Minibinder changes against a Lachnospiraceae NusG family protein

The starting design was a 66-residue helical minibinder that sat on its target, a transcription termination/antitermination NusG family protein from Lachnospiraceae, mainly through its second and third helices.

Target: MFFLFSQSNKLYEREGAAIWYIQQCEKGQEKAAVQSWNQLHQSEKAEAFFFTYERMKRYEGAWHLLEEPLFPGVIFLEYQEGIPSDGQTGRETTKGAVSLDTETEQFLRELGGRAHRVPMSKGIIRNGTTIVTEGPLEGKESCIRKIDRHKRLARIAGPFNVPVCREEGFWMGLEITSKS

Starting design: MKTIKEVVRYAKENHPNSDFIELYKLVKEELKGANVFESFYVAQLIQQAIKTGDAEAVFKEYEVDD

In silico complex, binder last:
């Protein structure tokens, strides 16, 4: 057997060959930028995408489930092998893109899955401890920095170690279904 | 140890013709410990400061906090 967890169907847990880069785009234009990039690079073994998360917002007298960019102004480029301009040493050499470290890439793969979409999680608070019972934050409780139960949001810090980013953690959906 | 504002001021004055990737690399060197997203963000702030000619206005507009 050449792979350990192929039958568990968790490709994002065992994928190791692809290389991710990030590239800037105009905030609010992530979908258009991804579509344009993919159209222009159809012949390459590469794909552009961006991350989204689900949240609830109240407007016009009703609650709406919305899907918003997780990283405004940022698109991702996944190369299967090598970068077209360099091939073997293209860690930083894609036009206007920078490479992600393996730890950050793996964290994001687990968070957004194959769809690169972070649906709402559900959890409980028991004796001051948050336990995620359903959703992408399951098993990532140690990354939760703040929970806003009223807005059904959680602020997340991944493998980030930058002290000056106190309020720049990622916000995504988390509903606390019981507290004891 | 340099702050985000110090790096932006320095880069605006000393690297006004650098492209985004060059600025990103500068930030990685000057703001040690910054992750890829913070470095990406700070490089964008430098570009705005160069474009406008006024780093302090950029800090106010984007609510930059050291």
């Amino acid at each position: 057997m050449f792979f350990l967890f192929s039958q568990s169907n968790k490709l994002y847990e065992r994928e190791g060959a692809a290389i991710w880069y990030i590239q800037q785009c105009e905030k609010g234009q992530e979908k258009a930028a991804v579509q344009s990039w993919n159209q222009l690079h159809q012949s390459e073994k590469a794909e552009a995408f961006f991350f989204t998360y689900e949240r609830m917002k109240r407007y016009e007298g009703a609650w709406h489930l919305l899907e918003e960019p997780l990283f405004p102004g940022v698109i991702f480029l996944e190369y299967q092998e090598g970068i077209p301009s360099d091939g073997q040493t293209g860690r930083e050499t894609t036009k206007g893109a920078v490479s992600l470290d393996t730890e950050t890439e793996q964290f994001l793969r687990e968070l957004g899955g194959r769809a690169h979409r972070v649906p709402m999680s559900k959890g409980i608070i028991r004796n001051g401890t948050t336990i995620v019972t359903e959703g992408p934050l399951e098993g990532k409780e140690s990354c939760i920095r703040k929970i806003d139960r009223h807005k059904r949001l959680a602020r997340i810090a991944g493998p980030f170690n930058v002290p000056v980013c106190r309020e720049e953690g990622f916000w995504m959906g988390l509903e606390i279904t019981s507290k004891s | 140890m340099k702050t985000i504002k110090e790096v932006v001021r320095y880069a605006k004055e000393n690297h006004p013709n650098s492209d985004f990737i060059e600025l990103y690399k500068l930030v990685k060197e000057e703001l040690k410990g910054a992750n890829v997203f913070e470095s990406f963000y700070v490089a964008q702030l430098i570009q705005q400061a160069i474009k406008t000619g006024d780093a302090e206005a950029v800090f106010k507009e984007y609510e930059v906090d050291d």

The binder's V36, F37 and F40 gathered around target I22, while its K25 formed a salt bridge with target E92. All structures and binding effects here came from computational prediction, not from experiments.

1. The first mutant changed F to L at position 37 and E to F at position 38, in helix 3. F37 had touched target I22, F71, F76, L108 and F160, and E38 had touched V162. Predicted binding improved greatly, and this mutant became the baseline. The binder shifted, with L37 against target I22, F71, F76 and F170, and F38 against C165, E167, E168 and F170. A ring probably suited this partly hydrophobic patch better than a carboxylate, though neither change was tried alone.

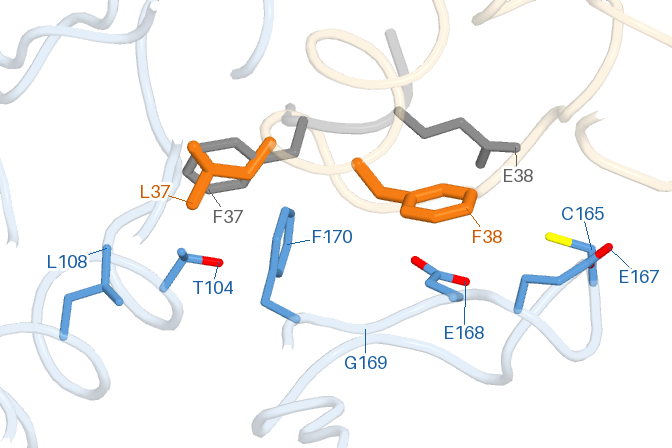
F to L at 37 and E to F at 38 near target L108, C165 and F170, with old side chains gray, new ones orange and target residues blue. Dashes in these pictures mark polar contacts in a single prediction; a bond that most other predictions lack is treated as absent in the text.

2. I to G at position 21 removed a helix 2 side chain lying against target E92 and G96, and K to H at position 32 altered a loop residue that grazed V164. The predicted consequence was preserved binding, so the baseline stayed. G21 had no lasting contact and H32 still grazed target V164, suggesting that both positions were peripheral.

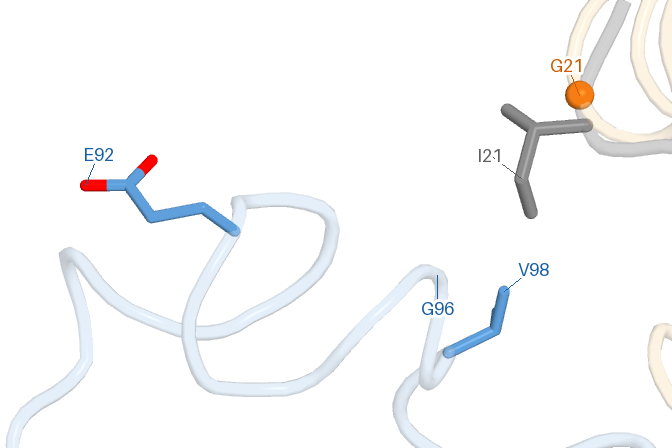
I to G at 21 near target E92, G96 and V98.

3. This mutant combined Y to T at position 24, L to Y at 37 and E to K at 63. Y24 had rested on target V98, L37 had occupied the pocket by I22, and E63 had brushed K151. Predicted affinity fell sharply. No reliable placement emerged, leaving the cause uncertain, but tyrosine may have been too large and polar for the pocket.

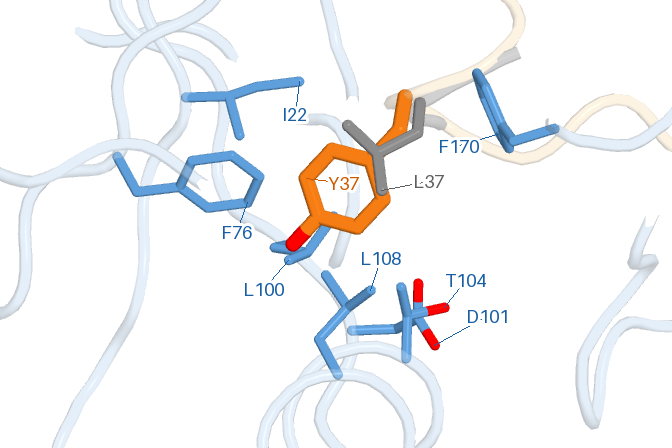
L to Y at 37, overlaid on the earlier pose, among target I22, F76 and F170.

4. The changes were I to R at position 4, K to M at 32 and Q to T at 44. I4 had touched target E167, K32 had grazed V164, and Q44 had hydrogen-bonded to the backbone of P72 and G73. The computed outcome was no real change in binding, and the baseline stood. R4 formed a salt bridge with target E167 but approached the like-charged R155. M32 met target C165, and T44 lost the backbone bonds. Gains and losses may have cancelled.

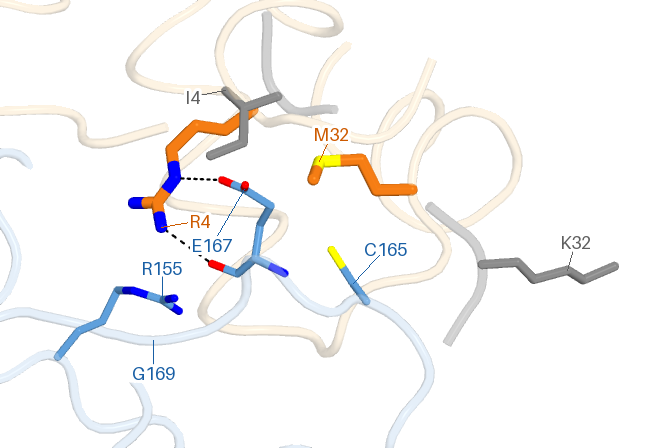
I to R at 4 and K to M at 32 near target R155, C165 and E167.

5. Next came K to P at position 25, F to A at 38 and E to L at 63, replacing the partner of target E92, the ring against F170 and a light contact with K151. Predicted binding deteriorated greatly from the baseline. The binder moved, the salt bridge disappeared, A38 reached only target V162, and L63 skimmed C165 and R166. Lost packing probably contributed, and proline may have strained helix 2.

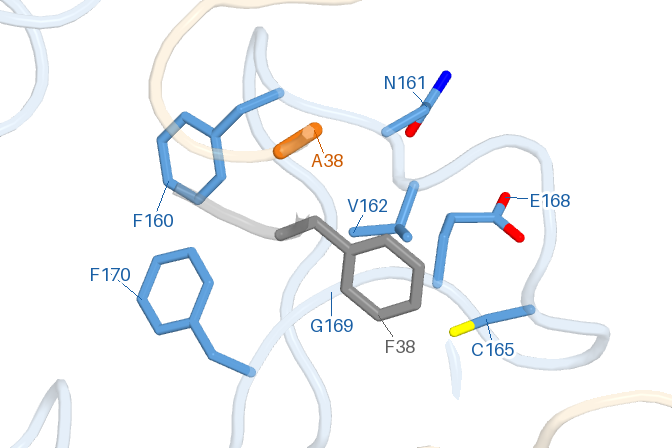
F to A at 38 near target V162, C165 and F170.

6. T to N at position 3 came with F to Q at position 40. T3 had just reached target E167, whereas F40, in helix 3, had nestled among I22, Q23, Q24, V74 and V98. The expected consequence was much weaker binding. The complex could not be modelled confidently, but a polar amide was probably a poor substitute for the ring.

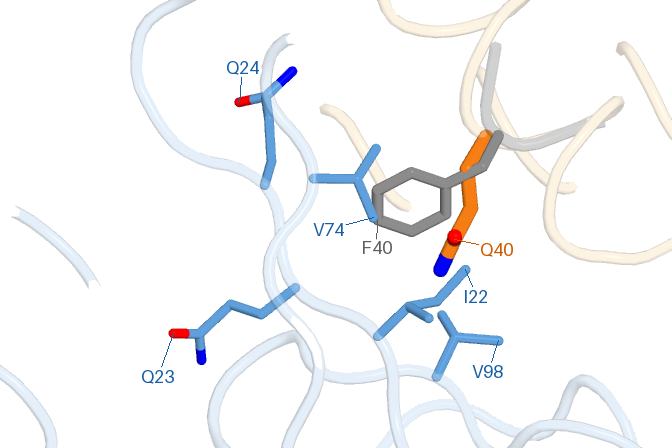
F to Q at 40, overlaid on the earlier pose, beside target I22, V74 and V98.

7. Helix 3 received F to M at position 38, F to Y at 40 and K to N at 51. The rings had covered the target's F170 and I22 patches, while K51 had no regular partner. Modelled affinity dropped steeply. M38 lay against target F160, V162, G169 and F170. Y40 hydrogen-bonded to the backbone of target Q24 but left V74, and N51 stayed free. The new bond apparently did not make up for the altered packing.

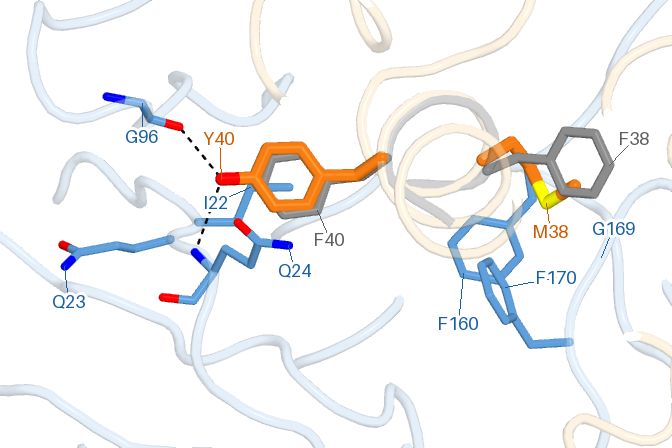
F to Y at 40 and F to M at 38 near target I22, Q24, F160 and F170.

8. The changes were K to E at position 28, which had no stable target contact, and V to I at position 36, which had touched target G90 and L100. The outcome was essentially unchanged predicted binding, and the baseline was kept. E28 remained unengaged, and I36 met target I22, V98 and L100. Binder F40 lost target V74, possibly offsetting any gain.

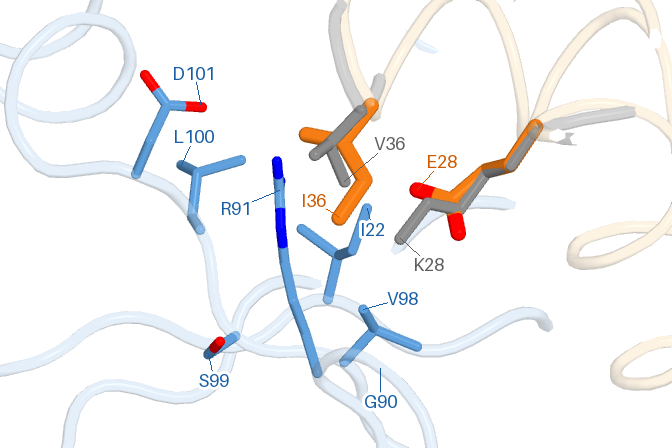
V to I at 36 and K to E at 28, shown with target I22, V98 and L100.

9. This mutant carried K to M at position 2, K to A at 25 and Y to K at 62. The old residues had, respectively, grazed target C165, paired with E92 and leaned on K27. Predicted binding fell below the baseline. None of the replacements held a contact, and binder E61 lost its salt bridge to target K27, perhaps because K62 brought a competing positive charge nearby.

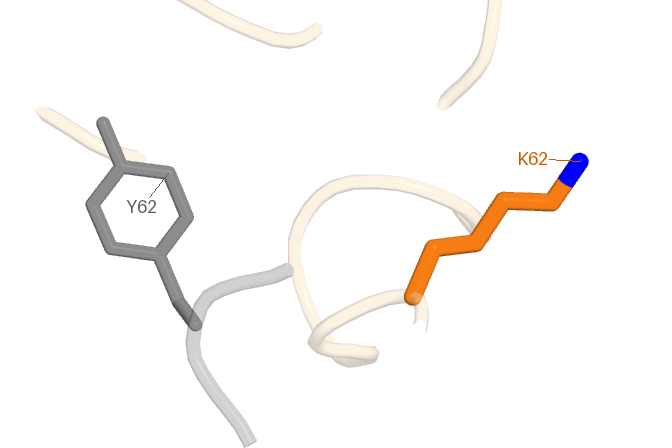
Y to K at 62, with the old binder overlaid on the new pose and no target residue near enough to draw.

10. V to A at position 36 joined Q to F at 44 and E to G at 63. V36 had touched target G90 and L100, Q44 the backbone of P72 and G73, and E63, faintly, K151. The predicted consequence was stronger binding, making this the new baseline. A36 sat lightly near target I22 and L100, F44 lay against K27 and P72, and the G63 backbone hydrogen-bonded to W171. Binder Y41 also met target F170, and binder K51 paired with E26. Ring packing and a more flexible tail may have helped, but no change was isolated.

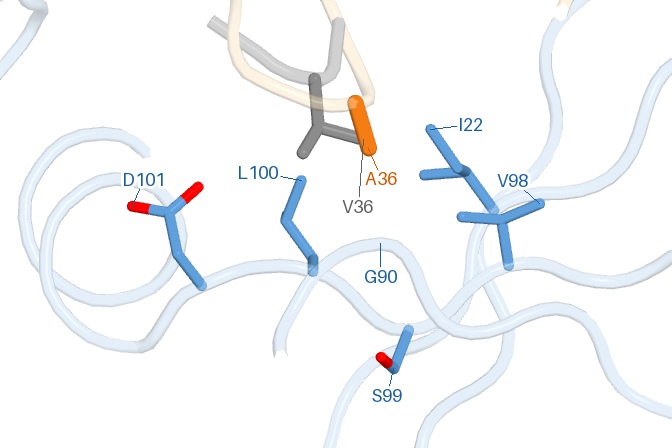
V to A at 36 near target I22, G90 and L100.

11. K to V at position 25 and D to E at position 65 altered the salt-bridge partners of target E92 and K146. Computed affinity fell far. V25 merely brushed target T93, and E65 found no steady partner despite keeping its charge. Losing both bridges was a likely cause.

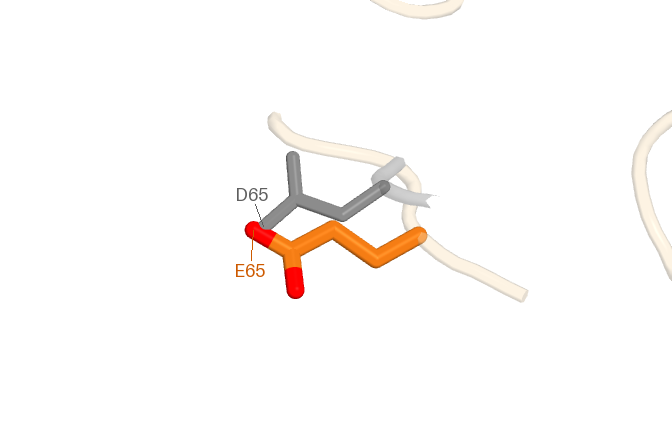
D to E at 65, with the old binder overlaid on the new pose and no target residue in drawing range.

12. F to N at position 40 replaced the ring beside target I22 and V74, and E to K at position 61 reversed the helix 4 charge paired with K27. The predicted outcome was a large loss of binding. No dependable pose resulted, though an underfilled pocket and charge repulsion were both plausible.

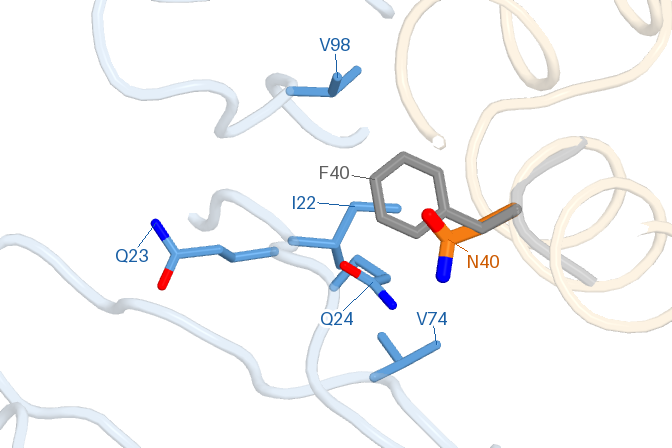
F to N at 40, overlaid on the earlier pose, beside target I22, Q24 and V74.

13. The changes were L to Y at position 31, A to F at 36 and D to Y at 65. L31 had grazed target V164, A36 had sat near L100, and D65 had paired with K146. Modelled binding deteriorated markedly. The binder docked differently, with Y31 free, F36 by target F71 and F160, and Y65 by S85 and R91. Phenylalanine may have overfilled a site that had accepted alanine, valine and isoleucine.

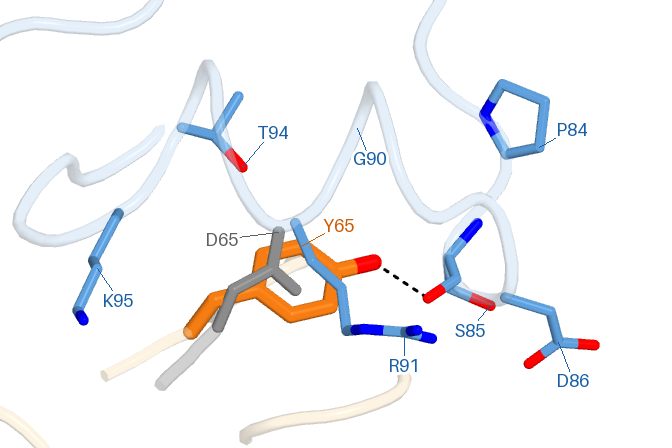
D to Y at 65 near target S85 and R91, with the old binder overlaid on the new pose.

14. This mutant had K to Y at position 25, E to Q at 61 and G to Y at 63. K25 and E61 had paired with target E92 and K27, and G63 had bonded to W171. The predicted consequence was greatly weakened binding. Y63 kept that bond and added contacts with target R55 and L153, but Y25 and Q61 only skimmed the former partners. The lost salt bridges probably outweighed the additions.

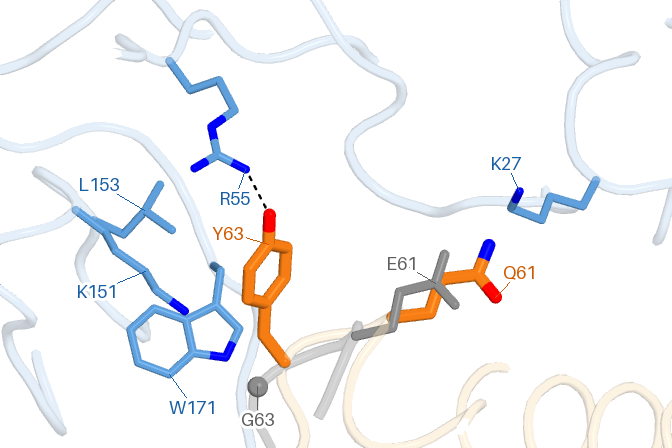
G to Y at 63 and E to Q at 61 near target K27, R55, L153 and W171.

15. F to Y at position 38 and F to L at 40 replaced the rings against target F170 and I22, while V to I at 64 altered a tail residue brushing E167. Predicted affinity dropped sharply. Without a trustworthy pose there were no contacts to explain why, though both sites may have depended on phenylalanine's shape.

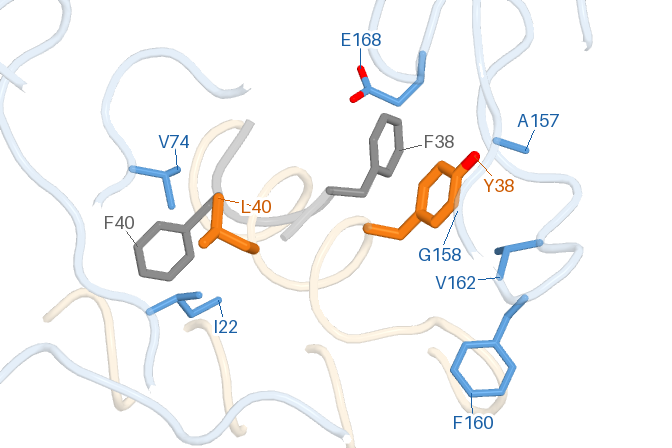
F to Y at 38 and F to L at 40 near target I22, V74, F160 and V162.

Mutant 10 was the best overall, with a confidently modelled interface and far better predicted binding than the start. It carried A36, L37, F38, F44 and G63.

Final design: MKTIKEVVRYAKENHPNSDFIELYKLVKEELKGANALFSFYVAFLIQQAIKTGDAEAVFKEYGVDD

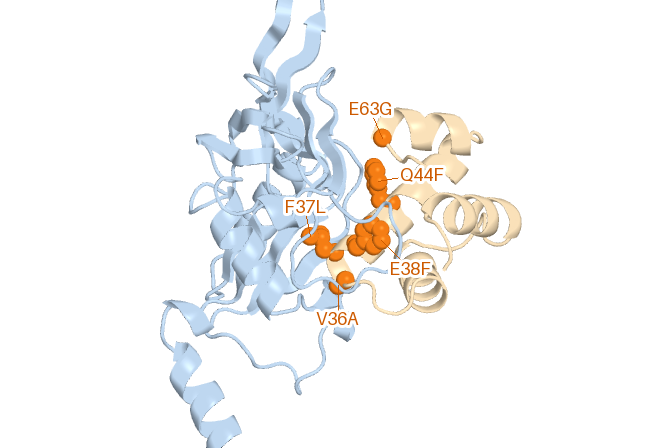
The final complex, with the target pale blue, the binder pale orange and side chains that differ from the start as orange spheres.

The predictions favored a hydrophobic face on binder helix 3: leucine at 37 by target I22 and F71, phenylalanine at 38 by C165 and F170, and phenylalanine at 40 by I22, V74 and V98. The best design also had a small residue at 36, a ring at 44 against target P72, and glycine at 63 beside W171. Around this core, the predictions favored salt bridges from binder K25, E61 and D65 to target E92, K27 and K146. They disfavored replacing F38 or F40, even with tyrosine, putting tyrosine at 37 or a ring at 36, and giving up K25, although each of these was tried only alongside other changes.